# Mutating an antibody Fv against a DUF1573 protein

The target is a DUF1573 domain-containing protein from a Saprospiraceae bacterium.

Target sequence: MKNLRSLYLFRLLGLVLIAGTFSTGCISAQQTTSGNPASGDVLQFEYTHVSFGPVVKGQTRDTVYHFTNISNEPVQIDLVSACDCTTYTYPEEPIPPGGKGTLAVTFDSSSKEENETLTVDIILKNVNPATGYAYVYQVSYDFDLKLK

Starting heavy and light chains, each numbered sequentially: VH: EVQLQESGPSLVKPSQTLSLTCSVTGDSKSLPVFSWIRKFPGNKLEYMGYIYESGNTYYHPSLKSRISITRDTSKNQYYLQLNSVTTEDTATYYCASNQLDVWGAGTTVTVSS VL: DIVLTQSPATLSVTPGDSVSLSCRASQSVSHFLHWYQQKSHESPRLLIKYAKFLESGIPSRFSGSGSGTDFTLSINSVETEDFGMYFCQQVHEQPLTFGGGTKLEIK

Computed backbone of the complex, before any changes:
């Protein structure tokens, strides 16, 4: 696991331009696109997007996002922000350097009327030194809604 | 529990340097960022800047030429220095931790001749 | 800089009333908006993080909603201890900025 100095350099945000334009929002596993302005990372996700495909209104779908603490300090999730249609579980304890964690997500399609891409924001207690803000990671999913 | 307390002069003359201290008590090892915020007469709040545990700082662009935020880890203290003050720097000054979830009591500084 | 406009400037109510305080941003701040309470002679107190998440120890009569540019702080059944100033703050981009505040006062 490489220790990327981009976490400490605010101007490195521009250096990810090639990767961000090529596969943004793709469900490809191991894609770790970040919308964070200071994308020097403390978490690395195996993938950040899931396509559920057909979902009959009223059904639920489950998925899990896998991540690793790639920093040299403990990482702890503060909170997760998502629509009311999304429920989730995440590790509440700090994840040590090199440690792994999961974000388990359940989508409930009962309130949906059309196809959507929905996001889940993962907000850390850890503060990004380049910005003074908490680290924020975004994962997402989409679905093809089928009415009965 | 973490507690923050500001100290320093209540009156500073124009063109002088304002120096304030934030003393931190309690378990502060999990708090990597300390900020300075000020509240002007008329209830306007301004985020002045921060210092991160590594020593990295951020300063509001309008203050960058005259502000300095430093720390002394052996004393668990954080310092604000604001050079060349004017009457427009009259305010209540606060230190705060992390995402502004713990605030000091504030100290009022008047800049007047 | 992102400007936050709070309205109304003053809101006079009787204890037991339910109220809503508005914060409008000059450009989208997504969900990155916090709410603070400041009573006379006290420091600010964080109430709501990221538009809708109640800070630990804050009564459930407080709630937050909104995203993008329009945000609301709601107090269901105002209590006498709730009177004071309320500020919104965006934490989307530097410099971090605050709204001008809403004074909640007894009618």
């Amino acid at each position: 696991m490489k220790n990327l100095r981009s976490l400490y350099l605010f101007r490195l945000l521009g250096l990810v331009l090639i990767a961000g334009t090529f596969s943004t929002g793709c469900i490809s596993a191991q894609q770790t696109t970040s919308g964070n302005p200071a994308s020097g990372d403390v978490l690395q996700f195996e993938y950040t997007h899931v396509s559920f495909g057909p979902v009959v209104k009223g059904q639920t779908r489950d998925t899990v996002y896998h991540f690793t603490n790639i920093s040299n300090e403990p990482v702890q999730i503060d909170l997760v922000s998502a629509c009311d249609c999304t429920t989730y579980t995440y590790p509440e304890e700090p994840i040590p350097p090199g440690g792994k964690g999961t974000l388990a997500v359940t989508f409930d399609s009962s309130s949906k009327e059309e196809n959507e891409t929905l996001t889940v924001d993962i907000i850390l207690k850890n503060v990004n030194p380049a910005t003074g803000y908490a680290y924020v990671y975004q994962v997402s999913y989409d679905f093809d809604l089928k009415l009965k | 529990e973490v507690q923050l307390q500001e100290s320093g002069p209540s009156l500073v003359k124009p063109s002088q340097t304002l120096s304030l201290t934030c003393s931190v008590t309690g378990d502060s090892k999990s708090l990597p960022v300390f900020s300075w915020i000020r509240k002007f007469p008329g209830n306007k709040l301004e985020y002045m800047g921060y210092i991160y545990e590594s020593g990295n700082t951020y300063y509001h662009p309008s203050l960058k030429s005259r502000i300095s935020i430093t720390r002394d880890t052996s004393k668990n203290q954080y310092y604000l220095q604001l050079n060349s003050v004017t009457t427009e720097d009259t305010a209540t000054y606060y230190c705060a931790s992390n995402q502004l979830d713990v605030w000091g009591a504030g100290t009022t500084v008047t800049v007047s001749s | 800089d992102i400007v936050l406009t709070q309205s109304p400037a003053t809101l006079s109510v009787t204890p037991g009333d339910s109220v809503s305080l508005s914060c409008r941003a000059s450009q989208s701040v997504s969900h990155f908006l916090h709410w603070y309470q400041q009573k006379s002679h006290e420091s600010p107190r964080l109430l709501i993080k990221y538009a809708k998440f109640l800070e630990s120890g804050i009564p459930s009569r407080f709630s937050g909603s909104g995203s993008g540019t329009d945000f609301t702080l709601s107090i269901n059944s105002v209590e006498t201890e709730d009177f004071g100033m309320y500020f919104c703050q965006q934490v989307h981009e530097q410099p971090l900025t605050f709204g001008g505040g809403t004074k909640l006062e007894i009618k």

All structures and changes in binding described here are predictions, not measurements.

1. The light p.Leu96Ile variant is predicted to bind the target worse than the starting design. In CDR-L3, Leu96 rests against Tyr133 in a target loop. Isoleucine is the same size but branches nearer the backbone, which may fit less well, although the variant's placement is too uncertain to confirm this. The starting design remains the current lead.

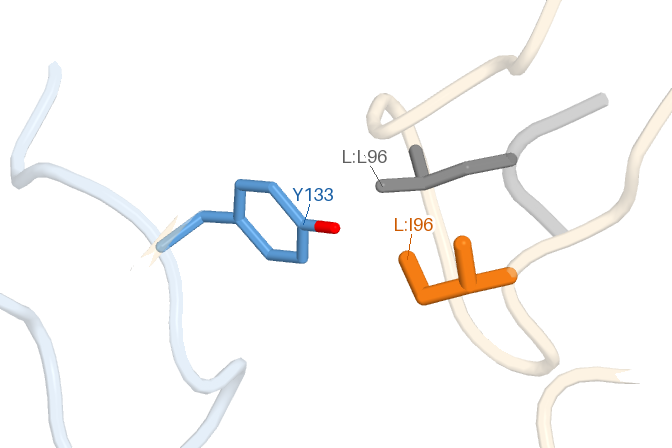
Light p.Leu96Ile near target Tyr133, with the old side chain gray, the new one orange and target residues blue. Only one of the repeated predictions is pictured each time, with dashes for its possible hydrogen bonds; some don't hold up in repeat predictions, and the text doesn't count them.

2. Relative to the current lead, light p.Val91Ile makes the predicted interaction much stronger. Val91 in CDR-L3 only grazes target Tyr133, whereas the longer isoleucine sits against it. The pose shifts, and heavy Gln99 also reaches Tyr133. Better enclosure of the aromatic ring probably explains the gain, and the mutation is carried forward.

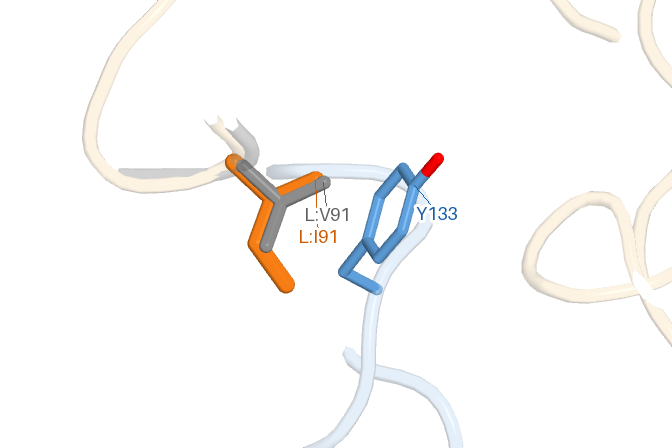
Light p.Val91Ile beside target Tyr133.

3. The light p.Leu96Phe variant is expected to gain a great deal of affinity. Phenylalanine keeps leucine's contact with target Tyr133 and extends to Thr131, suggesting that a broad, flat side chain suits this loop. As the pose shifts again, heavy Gln99 meets target Ala134, and light Gln94 moves its hydrogen bond from the backbone of target Thr131 to that of Ala130. This becomes the current lead.

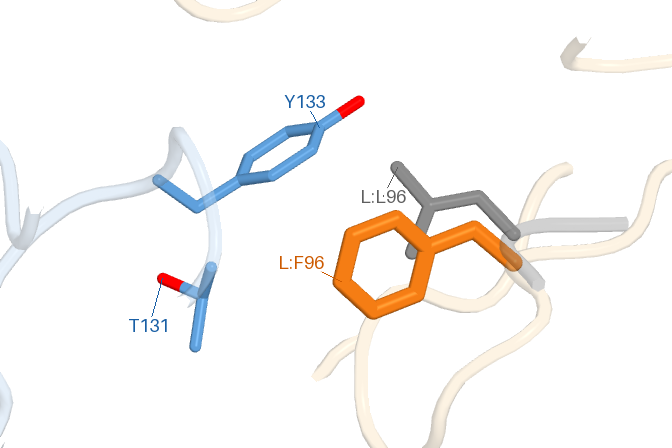
Light p.Leu96Phe with target Thr131 and Tyr133.

4. With light p.His31Phe/p.Phe53His/p.Gln94Leu, the binder is predicted to hold the target far less firmly. In the current lead, His31 in CDR-L1 brushes target Ser81 and Asp121, Phe53 in CDR-L2 lies against Leu79 and Ser81, and Gln94 in CDR-L3 bonds to the Ala130 backbone. The variant cannot be placed reliably, so its contacts cannot tell us which mutation is responsible. None is kept.

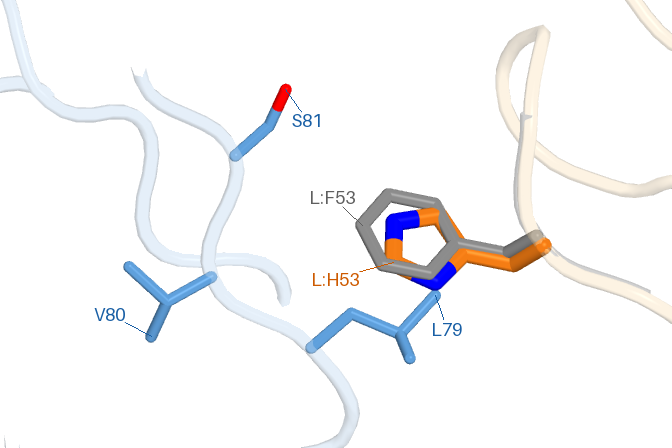
Light p.Phe53His near target Leu79, Val80 and Ser81.

5. The light p.Gln94Leu variant is predicted to bind much worse. Leucine cannot replace glutamine's hydrogen bond to the target Ala130 backbone, and it only skims Ala130 and Thr131. Heavy Gln99 also loses touch with target Ala134. In this setting, a polar contact appears to be given up for very little packing. The current lead stands.

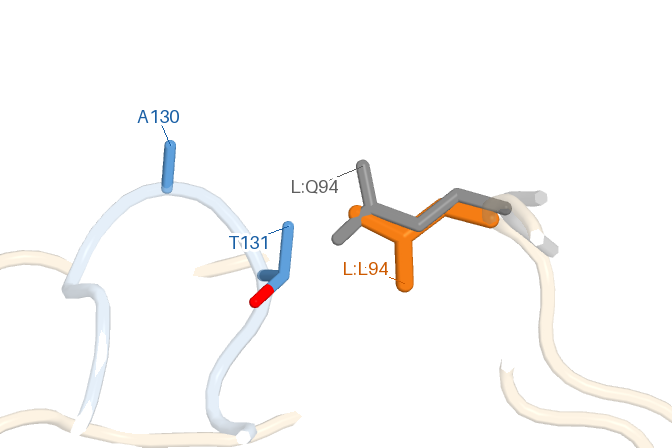
Light p.Gln94Leu beside target Ala130 and Thr131.

6. Relative to the current lead, light p.Phe32Leu/p.Ile91Val/p.Gln94Leu strengthens the modelled interaction. Leu32 in CDR-L1 keeps phenylalanine's contact with target Val136 and adds Asp121. The restored Val91 now sits against Tyr133, as isoleucine did, and Leu94 again gives up the Ala130 bond but this time settles against Thr131. Elsewhere, light Ser30 gains hydrogen bonds to target Asp121 and Gln138, and heavy Tyr47 meets Tyr133.

The smaller side chains at light 32 and 91 may let the chain seat more closely, though credit cannot be assigned to any one mutation. All three are carried forward, including one that was harmful alone.

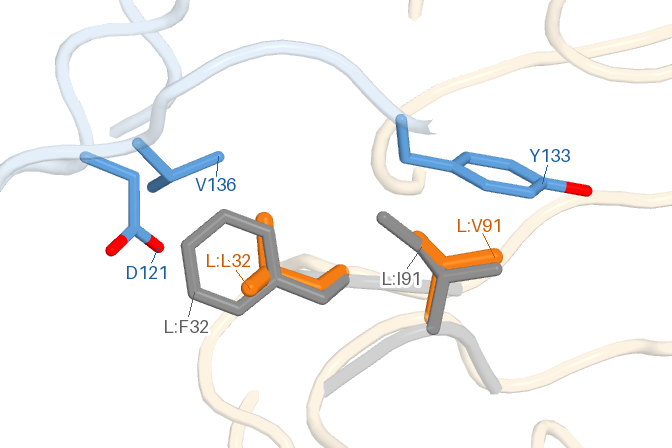
Light p.Phe32Leu/p.Ile91Val with target Asp121, Tyr133 and Val136.

7. The heavy p.Pro32Ser/p.Gln99Asn plus light p.Leu32Arg variant is expected to lose much of its affinity. In CDR-H1, serine hardly reaches target Val127, which proline pressed against. In CDR-H3, the shorter asparagine keeps Tyr133 but loses Ala134. Light Arg32 keeps Val136 but, despite its opposite charge, loses Asp121.

Light Ser30 also loses its bond to target Gln138, and light His31 loses its Ala82 contact and its backbone's bond to Asp121. These scattered losses seem to outweigh a salt bridge gained between light Lys49 and target Asp78. The current lead is unchanged.

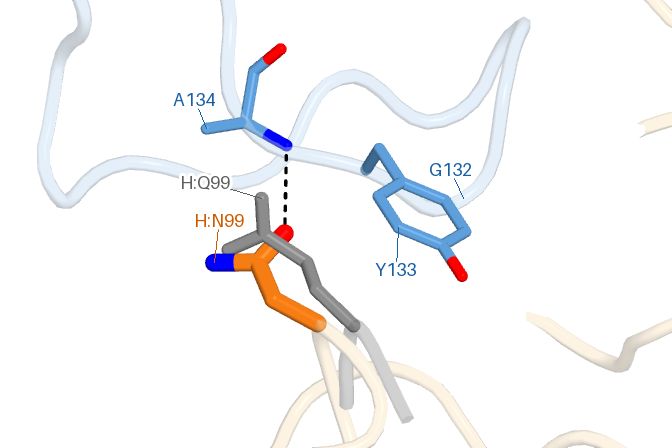
Heavy p.Gln99Asn near target Gly132, Tyr133 and Ala134.

8. With heavy p.Asn98Glu and light p.Tyr50Ile/p.Val91Tyr, the computed hold on the target is far weaker. Beforehand, heavy Asn98 in CDR-H3 grazes target Gly132, light Tyr50 in CDR-L2 covers Leu79 and Ile123 while its backbone bonds to Ser81, and light Val91 meets Tyr133. Added charge, lost aromatic surface or crowding could each hurt, but there is no dependable model of the complex to distinguish them. The mutations are dropped.

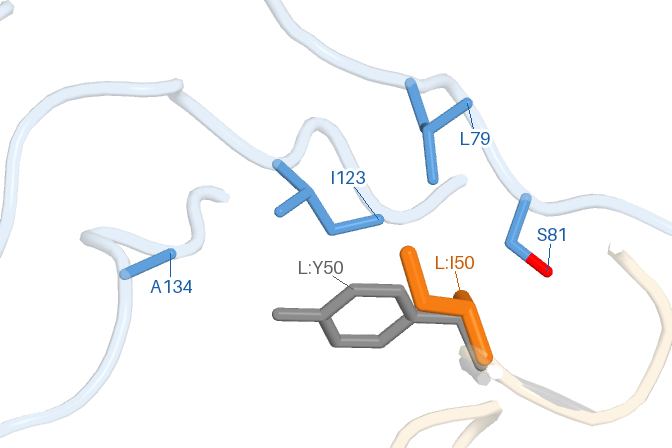
Light p.Tyr50Ile near target Leu79, Ser81, Ile123 and Ala134.

9. The light p.Phe53His variant is predicted to bind better. Phenylalanine lies along target strand residues Leu79, Val80 and Ser81. Histidine keeps a ring against Leu79 while adding hydrogen bonds to Ser81 and the Val80 backbone, so this partly polar surface seems to prefer a polar ring. Light Lys52 gains a salt bridge with target Asp84, although heavy Tyr47 leaves Tyr133. The mutation, which was part of the unfavorable combination in design 4, joins the current lead.

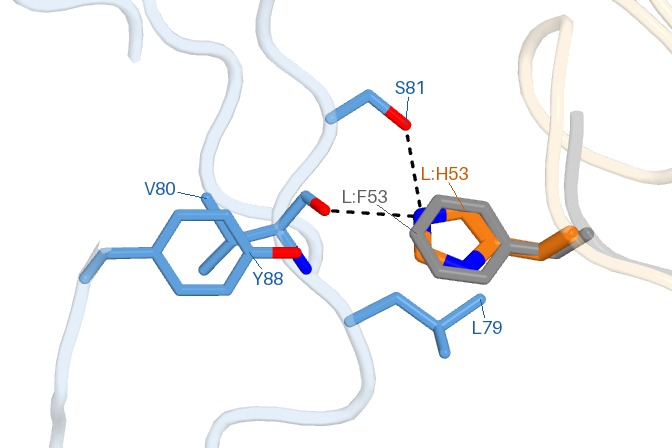
Light p.Phe53His with target Leu79, Val80, Ser81 and Tyr88.

10. Relative to the current lead, light p.Tyr50Ile weakens the predicted interaction. Isoleucine preserves the backbone's hydrogen bond to target Ser81 and the contact with Ile123, but no longer reaches Leu79. Light His34 replaces light Gln89 as a hydrogen-bond partner of target Tyr133, light Leu32 reaches Ile123, and light Lys49 pairs with Asp78. These gains apparently do not make up for a ring that spans Leu79 and Ile123, and Tyr50 stays.

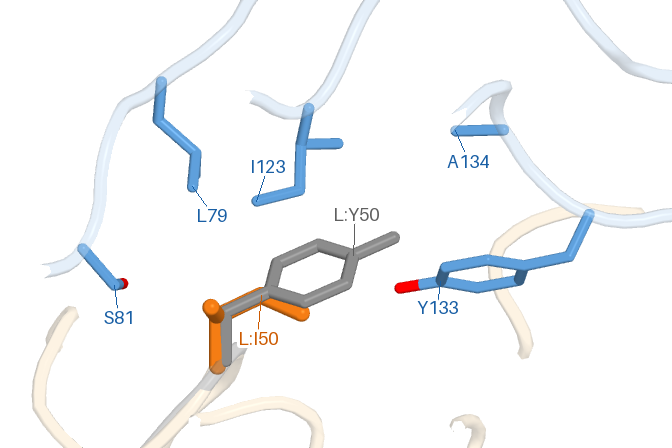
Light p.Tyr50Ile with target Leu79, Ser81, Ile123 and Tyr133.

11. The light p.Ser30Lys/p.Leu32Trp/p.Tyr50Asn variant is expected to suffer a large loss of affinity. It replaces the serine bonded to target Asp121 and Gln138, enlarges the leucine fitted against Asp121 and Val136, and removes the ring covering Leu79 and Ile123. Any of these could be costly, but the variant's position is too doubtful to read new contacts. The current lead is retained.

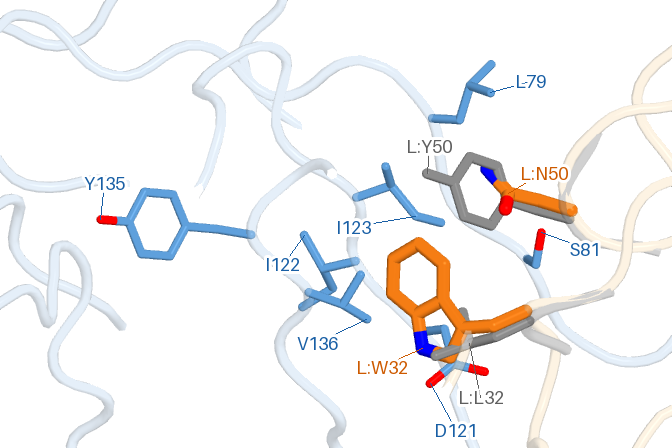
Light p.Leu32Trp/p.Tyr50Asn near target Leu79, Asp121, Ile123 and Val136.

12. With heavy p.Tyr52Asn and light p.Tyr50Phe/p.Phe96Met, the binder is modelled to hold the target much less firmly. Heavy Tyr52 in CDR-H2 rests on target Val127 and Pro129, whereas asparagine only brushes Pro129. Light Phe50 preserves tyrosine's contacts and light Met96 still meets target Tyr133, but light Gln89 loses its hydrogen bond to that residue. Removing rings at heavy 52 and light 96 may loosen the grip on this loop, though the effects cannot be separated. None of the mutations is adopted.

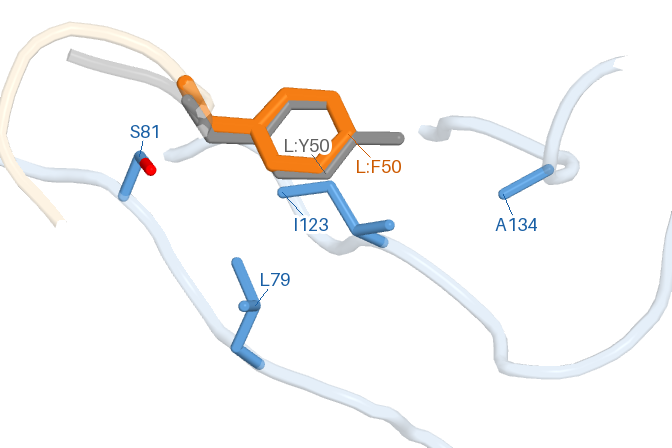
Light p.Tyr50Phe with target Leu79, Ser81, Ile123 and Ala134.

13. The heavy p.Tyr52His variant is predicted to bind about as well as the current lead. Histidine loses tyrosine's contact with target Val127 but stays against Pro129. Rings often stack well on proline, and this may be the more valuable contact. With no clear gain, Tyr52 is kept.

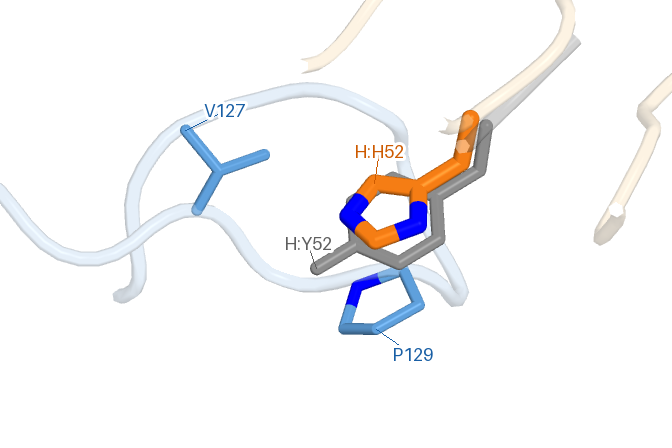
Heavy p.Tyr52His beside target Val127 and Pro129.

14. Relative to the current lead, light p.Leu32Phe makes the computed interaction far weaker. Leucine fits against target Asp121 and Val136, while restoring phenylalanine leaves no trustworthy binding arrangement. Earlier leads accommodated Phe32, so the ring probably conflicts with the interface as it has since developed. Designs 4 and 5 also paired light Phe32 with Leu94 and fared poorly. Leu32 stays.

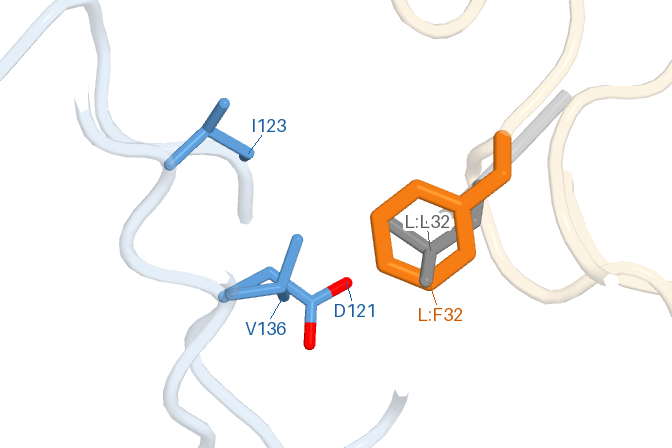
Light p.Leu32Phe near target Asp121, Ile123 and Val136.

The best design overall is design 9, which differs from the start by light p.Phe32Leu/p.Phe53His/p.Gln94Leu/p.Leu96Phe. It is predicted to bind far better than the starting design, and its interface is modelled with confidence.

Final sequences: VH: EVQLQESGPSLVKPSQTLSLTCSVTGDSKSLPVFSWIRKFPGNKLEYMGYIYESGNTYYHPSLKSRISITRDTSKNQYYLQLNSVTTEDTATYYCASNQLDVWGAGTTVTVSS VL: DIVLTQSPATLSVTPGDSVSLSCRASQSVSHLLHWYQQKSHESPRLLIKYAKHLESGIPSRFSGSGSGTDFTLSINSVETEDFGMYFCQQVHELPFTFGGGTKLEIK

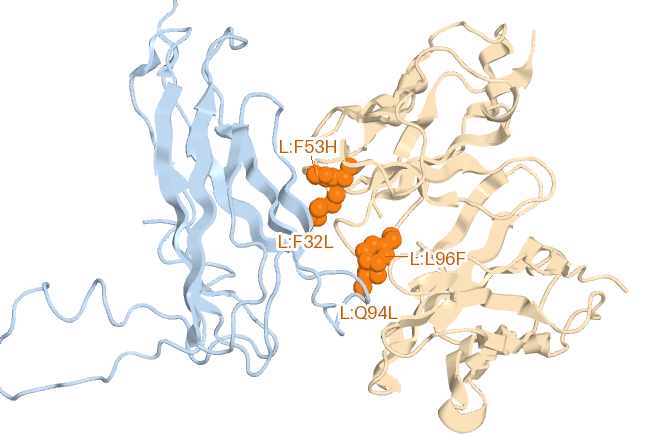
The whole final complex, with the target pale blue, the binder pale orange and side chains that differ from the start shown as orange spheres.

Along the target loop from Val127 to Ala134, the predictions favor enclosing Tyr133 with an aromatic ring at light 96, a compact hydrophobic residue at light 91, and glutamines at light 89 and heavy 99. Heavy Tyr50, which was never varied, hydrogen-bonds to the loop's backbone. At heavy 52, either tyrosine or histidine serves against target Pro129.

On the target strands, the predictions favor a broad ring at light 50 across Leu79 and Ile123, and a hydrogen-bonding ring at light 53 for Val80 and Ser81. Light Leu32 suits the space by target Asp121 and Val136. Light Ser30 and His31 add hydrogen bonds to Asp121, and light Lys52 pairs with target Asp84.

The predictions argue against isoleucine at light 50 or 96, a bulky ring at light 32 in the final interface, and leucine at light 94 without the accompanying changes. They also give little reason to trade packing for a salt bridge to target Asp78, which reappears in designs 7 and 10 without rescuing either.